The target is an RNase H type-1 domain-containing protein from Juglandaceae, possibly just one domain of it: MMAEKNLDQCTNQASFPVVSWQAPPVDWFKINWDGAVDKAKGLIGIGVVIRDSFGQVIVAMRQGKKLYPDPLLAKSYGALQAVKVAWEIGLHQIILEGDSLQVTKALVEDREALSSSSMFWSEARFYLKLFAKWEVSHIRRNDNHIAHLLAKDALTIFDLIITMEDPLTCIAAFL

The starting design is an 80-residue minibinder: DDDEEIKRQVEKILGTGQFDRLADFLNNKGHFVVKYRKHISKKFRRRFLRTLEIMDEILEANPELSKRLERVVRKIIRLM

The predicted pose of the binder on its target:
């Protein structure tokens, strides 16, 4: 009996669960977002991907926009666009997830800040409160890869592009 | 041929009997597609419209299924 004091195991190995993107629970939708900047062109790019409990993408969005190319501003604006899309498509239970600790904290905390970024996350928080249930989650950039890729691609298209799953597939999965 | 596959899938979906859930889903999805039609591919929009048209034909021929669903489907078709 090795106690307790020790364990197990043992051991001191950093056993590392590889934390990767996780599908949401049944009847929840997970919304991953990111924002990217192109300082030379004065552009931001927004990437949003929404997946169901099977990990199936139901909506993806890319948006290029002329806005001051600051990373915090881009990610804050991206959070706003992500929750607006989720609300407009009629989702009731969502997990909003991104790789900015500052933005994810701001979305759940009632912090006072006077900046262009705080205007976007305050409006995003207003939208979050409209959902029946909502959570905000922070993840590493490498686990937010699809949203990051969409945001980077958005810097080159200078438009809004929405991609949706085939209608029959979406309807069948819903039921 | 594509219409036959759409019809088969629509009949399967309607066979679930979940008409109110389907009406709510289509109402939200349909208004979203209409609002963002300039940003959604023409291929998707044509296939979505065709799916609704086939669904409307089946609902018209089977009026006992759901009048609410039929009204939602027709409204979205008209808006597209």
């Amino acid at each position: 009996m090795m106690a307790e004091k020790n364990l197990d195991q043992c051991t001191n190995q950093a056993s590392f669960p590889v934390v990767s993107w996780q599908a949401p629970p049944v009847d929840w939708f997970k919304i991953n977002w990111d924002g990217a900047v192109d300082k030379a062109k004065g552009l931001i790019g927004i990437g949003v991907v929404i997946r169901d409990s099977f990990g199936q993408v139901i909506v993806a969005m890319r948006q290029g926009k002329k806005l001051y190319p600051d990373p915090l501003l881009a990610k804050s604006y991206g959070a706003l666009q992500a929750v607006k899309v989720a609300w407009e498509i009629g989702l009731h239970q969502i997990i909003l997830e991104g790789d900015s600790l500052q933005v994810t904290k701001a979305l759940v905390e009632d912090r006072e800040a006077l900046s262009s970024s705080s205007m976007f996350w305050s409006e995003a928080r207003f939208y979050l409160k409209l959902f029946a249930k909502w959570e905000v989650s922070h993840i590493r950039r490498n686990d937010n890869h699809i949203a990051h890729l969409l945001a980077k691609d958005a810097l080159t298209i200078f438009d809004l592009i929405i991609t949706m799953e085939d209608p029959l597939t979406c309807i069948a999965a819903f039921l | 041929d594509d219409d036959e596959e759409i019809k088969r899938q629509v009949e399967k979906i309607l066979g679930t009997g979940q008409f109110d859930r389907l009406a709510d889903f289509l109402n939200n999805k349909g208004h979203f597609v209409v609002k963002y039609r300039k940003h959604i591919s023409k291929k998707f929009r044509r296939r979505f419209l065709r799916t609704l048209e086939i669904m409307d034909e089946i609902l018209e021929a089977n009026p006992e299924l759901s009048k609410r669903l039929e009204r939602v489907v027709r409204k979205i078709i008209r808006l597209m």

The site is largely hydrophobic. The target contributes strand residues Ile58, Val59 and Leu160 to Met164, one helix carrying Val85, Glu88 and Ile89, and another carrying Pro167, Leu168, Cys170, Ile171 and Phe174. Acidic Glu88 and Asp166 offer polar partners. The binder covers this surface with three helices, chiefly the second.

All structures and binding outcomes here are predictions, not measurements. Each candidate is built on, and compared with, the best design so far, the baseline.

The first candidate combines Phe25Met and Phe44Tyr, and predicted binding is improved. Met25 keeps the target's Ile171 and Phe174 but loses Cys170, while Tyr44 stays on the target's Met164 and Pro167 and trades Glu165 for Asp166. These small shifts do not explain the gain, and both edits enter the baseline.

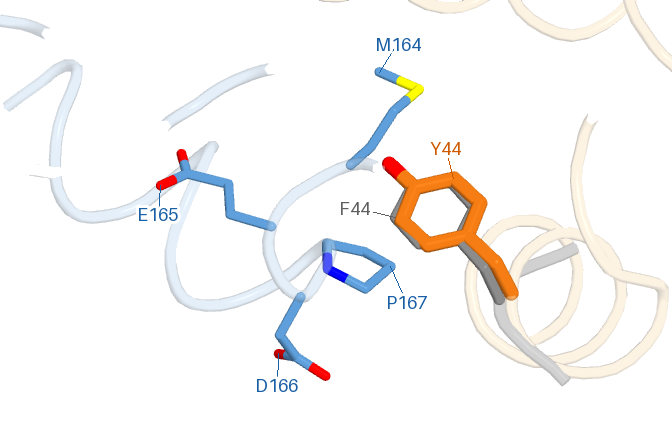
Phe44Tyr beside target Met164 to Pro167, with the old side chain gray, the new one orange and target residues blue. Only one of the repeated predictions is pictured each time, with dashes for its possible hydrogen bonds; the text follows the consensus of the predictions, so the two can differ.

Tyr36Ile is predicted to be harmful. The tyrosine, in helix 2, hydrogen-bonds to the target's Glu88 and lies against Leu160 and Ile162. The variant cannot be placed reliably, so its contacts are unknown, but isoleucine branches at the beta carbon and may fit this helical position poorly.

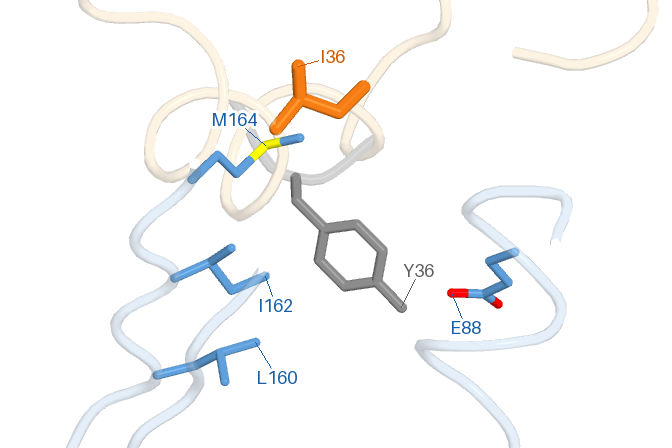
Tyr36Ile overlaid on the earlier pose, with target Glu88, Leu160, Ile162 and Met164.

With Ile40Lys and Phe48Ile, predicted affinity decreases sharply. Loop residue Ile40 had rested on the target's Ile162, and Phe48 of helix 3 on Pro167. No dependable complex emerges. A charge against a nonpolar strand or the loss of a ring against proline could each be responsible.

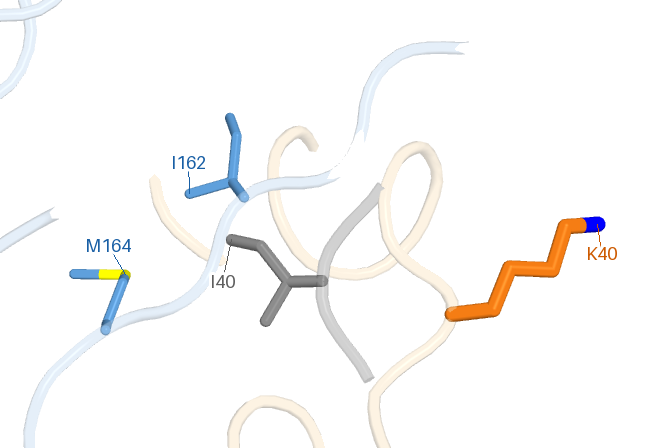
Ile40Lys superimposed on the earlier pose, near target Ile162 and Met164.

Lys29Trp brings a large predicted gain. In the baseline this helix 2 lysine touches only the target's Cys170, whereas tryptophan also reaches Ile58, Val59, Ile89, Met164 and Phe174. The broad indole appears to fill a hydrophobic pocket between the target's strands and helices that a slender, charged chain left mostly empty. Trp29 is carried forward.

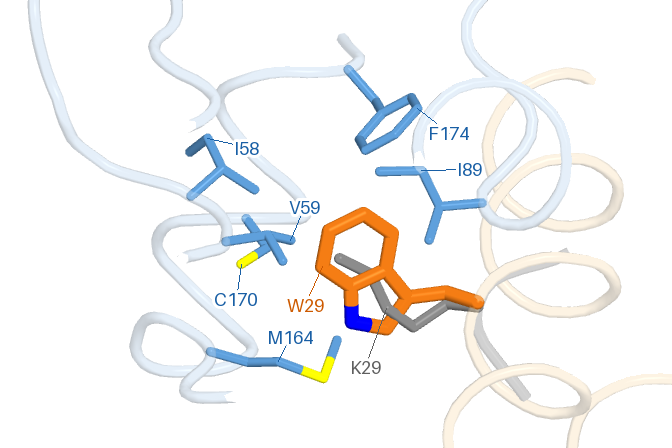
Lys29Trp among target Ile58, Val59, Ile89, Met164, Cys170 and Phe174.

Predicted binding is much weaker with Phe32Gln and Arg47Lys. Lys47 preserves the arginine's packing and its salt bridge to the target's Asp166. Gln32 gains a hydrogen bond to the backbone of the target's Glu88 but gives up the ring's contacts with Val85, Ile162 and Met164. That lost packing is the likelier cause, though the edits are not separated.

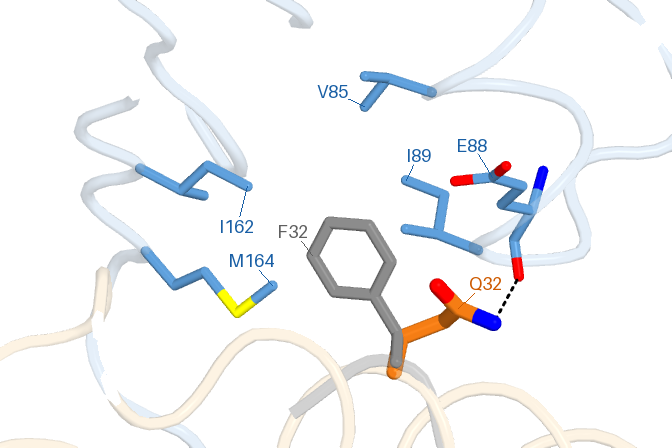
Phe32Gln with target Val85, Glu88, Ile89, Ile162 and Met164.

Pairing Ile6Asn with Thr51Gln gives a large predicted loss. Both original residues, from helices 1 and 3, lean on the target's Leu168. Asn6 makes no lasting contact, while Gln51 stays there and adds a hydrogen bond to the target's Asp166. The binder's Val10 and Ile13 move onto Leu168, suggesting that helix 1 resettles as the leucine's surroundings become more polar.

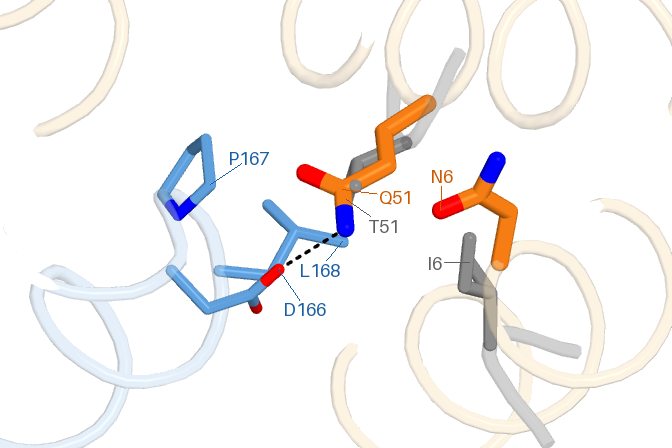
Thr51Gln and Ile6Asn near target Asp166, Pro167 and Leu168.

For Gln18Lys with Thr51Val, predicted affinity increases. Lys18, in a loop, keeps the glutamine's contact with the target's Leu175 and adds a hydrogen bond to its backbone. Val51 sits on the target's Leu168 as threonine did, with a methyl replacing the hydroxyl, which should suit a leucine neighbour. Either edit could account for the gain, and both join the baseline.

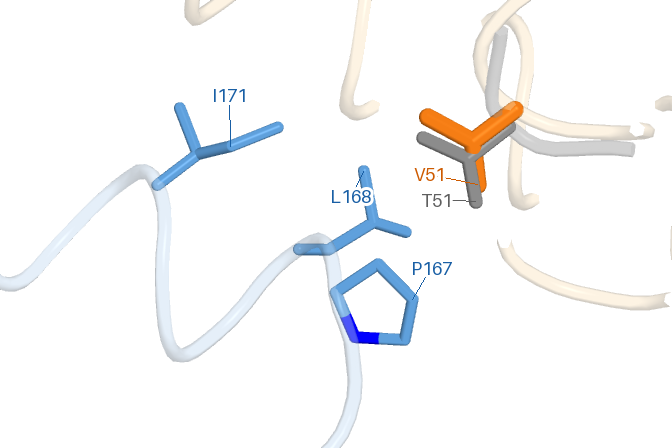
Thr51Val beside target Pro167, Leu168 and Ile171.

Leu26Phe together with Tyr36Asp is predicted to be very harmful. Leu26 had touched the target's Ile171, and Tyr36 its Glu88, Leu160 and Ile162. The new pose is too uncertain to read. Aspartate would put a negative charge near Glu88, and the bulkier Phe26 might crowd the binder's helices.

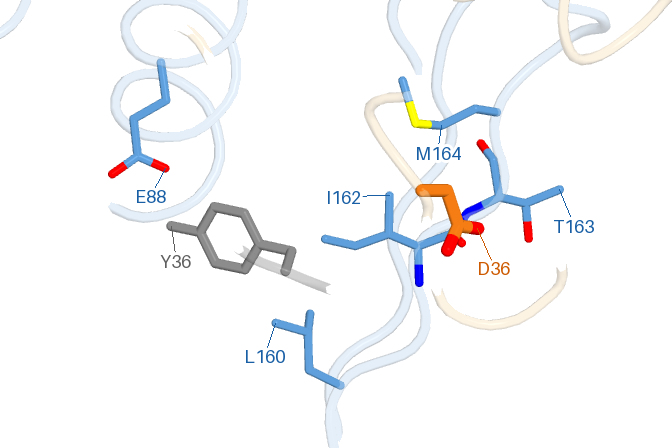
Tyr36Asp laid onto the earlier pose, with target Glu88, Leu160, Ile162, Thr163 and Met164.

Tyr36Val alone greatly reduces predicted binding. Again there is no trustworthy pose to set against the tyrosine's contacts. Valine is short and, like isoleucine, beta-branched, so it may both strain helix 2 and fall short of the target's strand.

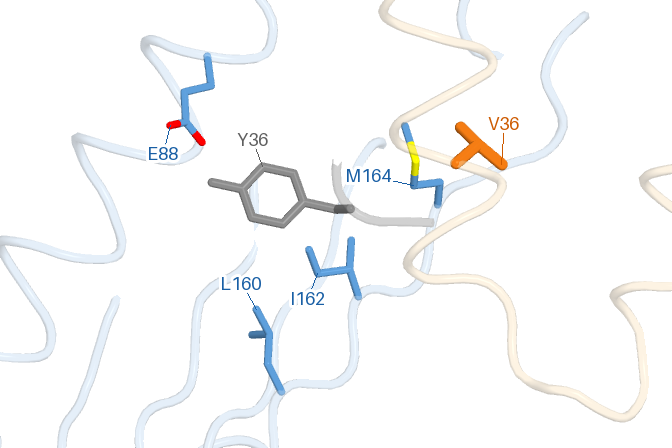
Tyr36Val overlaid on the earlier pose, with target Glu88, Leu160, Ile162 and Met164.

The candidate carrying Trp29Glu and Phe48Val has weaker predicted binding. Trp29 had filled its pocket and, in this baseline, hydrogen-bonded to the backbone of the target's Ile89. Glu29 only grazes Ile89, Cys170 and Phe174, while Val48 still meets the target's Pro167. The emptied pocket is the more plausible cause, although the smaller residue at 48 may contribute.

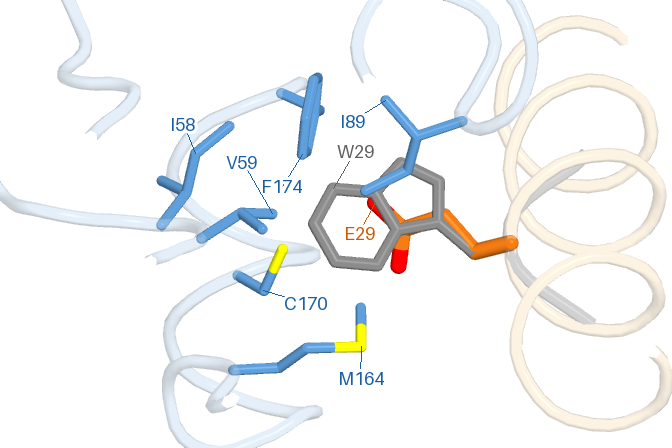
Trp29Glu with target Ile58, Val59, Ile89, Met164, Cys170 and Phe174.

Met25Phe, which restores the starting residue, is predicted to be helpful. Both side chains now contact the target's Cys170, Ile171 and Phe174, so the partners alone do not explain it. A rigid ring may fit this patch more snugly, and the binder's Tyr44 also gains a hydrogen bond to the backbone of the target's Glu165. Phe25 stays in the baseline.

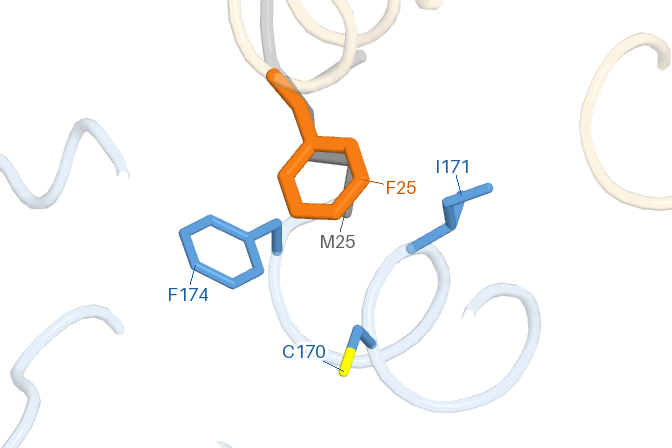
Met25Phe against target Cys170, Ile171 and Phe174.

Another reversion, Tyr44Phe, leaves predicted binding essentially unchanged. The hydrogen bond to the target's Glu165 disappears, but the ring still covers Met164 and Pro167. The hydroxyl therefore seems dispensable in this setting, and the baseline retains Tyr44.

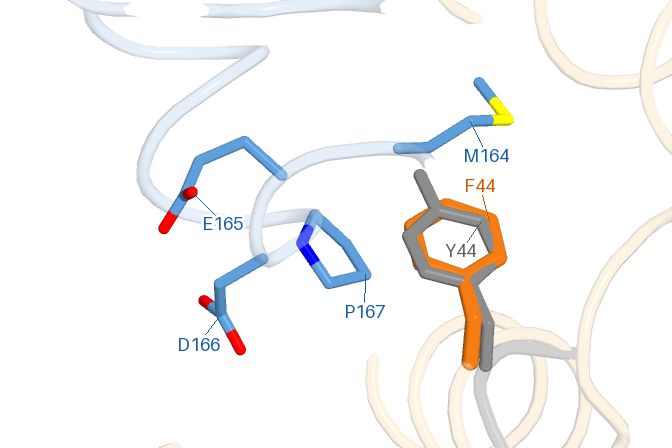
Tyr44Phe beside target Met164, Glu165, Asp166 and Pro167.

A large predicted loss follows Ile13Met with Phe32Leu. Met13 extends from the target's Ile171 to Leu168 and Leu175, but Leu32 holds only Ile89, surrendering Val85, Glu88, Ile162 and Met164. Both candidates that replace Phe32 fare badly, which suggests that the position needs the ring's breadth as well as hydrophobicity, though each carries a second edit.

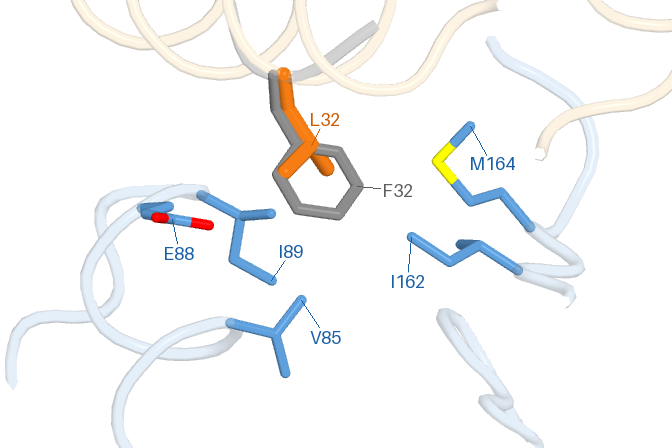
Phe32Leu with target Val85, Glu88, Ile89, Ile162 and Met164.

His39Asn is predicted to be harmless, with no real gain. Asparagine reproduces this loop histidine's hydrogen bond to the backbone of the target's Leu160, its packing on Leu160 and Ile162, and its main-chain hydrogen bond with Ile162. His39 remains in the baseline.

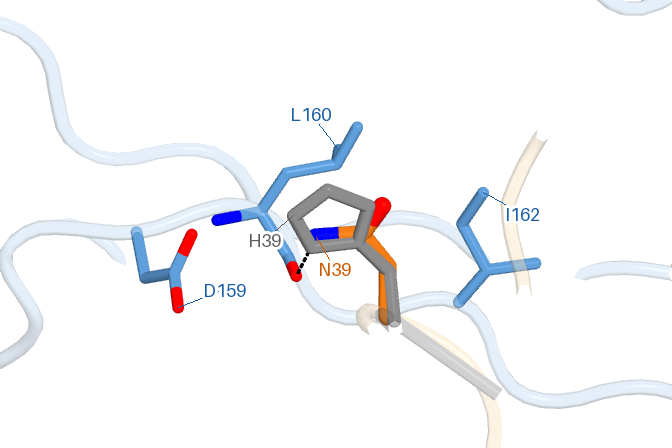
His39Asn alongside target Asp159, Leu160 and Ile162.

With Leu26Lys, predicted affinity falls steeply. Leu26 only brushes the target's Ile171 in this baseline, and lysine finds no stable partner, so direct contact explains little. The binder's Ile6 and Leu22 also lose their hold on the target, hinting that Leu26 supports the helix packing that positions them.

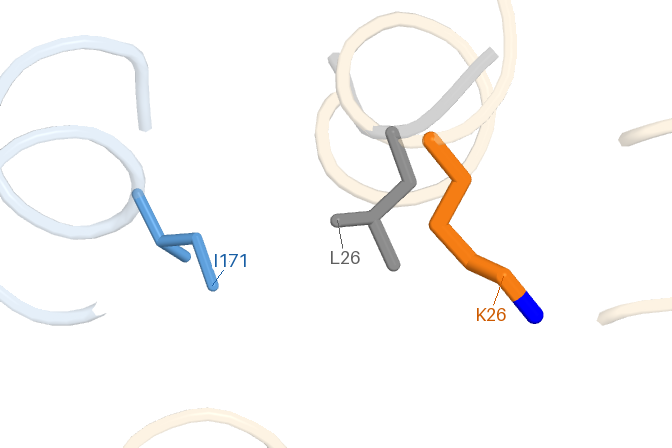
Leu26Lys near target Ile171.

Predicted binding is about the same with His39Trp. Tryptophan hydrogen-bonds to the target's Asp159 instead of the Leu160 backbone and packs on both residues, while the main-chain bond with Ile162 persists. That bond, shared by histidine, asparagine and tryptophan, may matter more than the side chain. The baseline is unchanged.

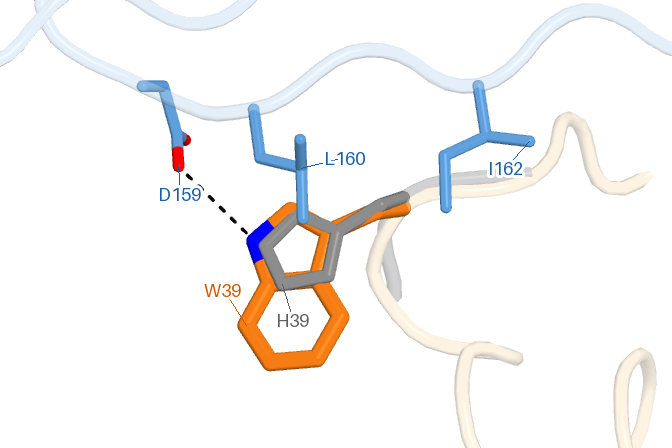
His39Trp alongside target Asp159, Leu160 and Ile162.

Tyr36Leu makes little difference to predicted affinity and is not adopted. Leucine keeps only the target's Ile162, losing Leu160 and the hydrogen bond to Glu88, so that bond seems unnecessary. Leucine suits helices and branches farther from the backbone than isoleucine or valine, which may explain why it is tolerated where they are not.

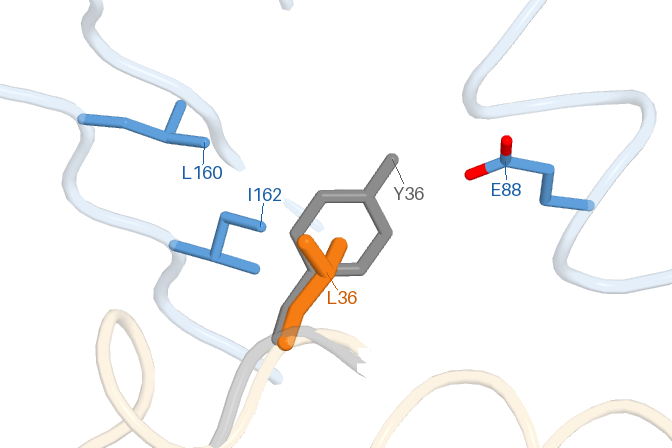
Tyr36Leu with target Glu88, Leu160 and Ile162.

The best design overall is the baseline reached with Met25Phe. It differs from the start by Gln18Lys, Lys29Trp, Phe44Tyr and Thr51Val, and has a confidently modelled interface and much stronger predicted binding: DDDEEIKRQVEKILGTGKFDRLADFLNNWGHFVVKYRKHISKKYRRRFLRVLEIMDEILEANPELSKRLERVVRKIIRLM

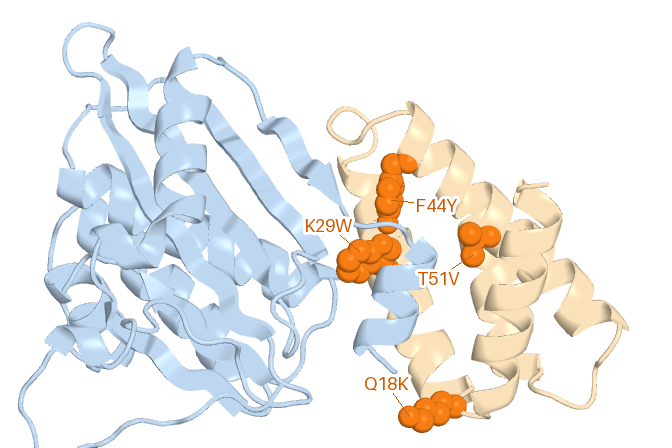
The final complex, with the target pale blue, the binder pale orange and side chains that differ from the start as orange spheres.

The predictions favor a broad hydrophobic face centred on helix 2. The best-supported choices are Trp29 in the pocket bounded by the target's Ile58, Val59, Ile89, Met164, Cys170 and Phe174, and Phe25 against its Cys170, Ile171 and Phe174. Binder position 36 accepts tyrosine or leucine, position 44 either tyrosine or phenylalanine, and position 39 varied side chains, with the backbone bond to the target's strand intact.

On evidence from paired edits, the predictions also favor Phe32 spanning the target's Ile89 and Ile162, Ile40 on its strand, Phe48 on its Pro167, nonpolar residues at 6 and 51 around its Leu168, and Lys18 by its Leu175. They argue against charge at 26 or 29, beta-branched residues at 36, a smaller side chain at 32, and giving up hydrophobic packing for a new hydrogen bond.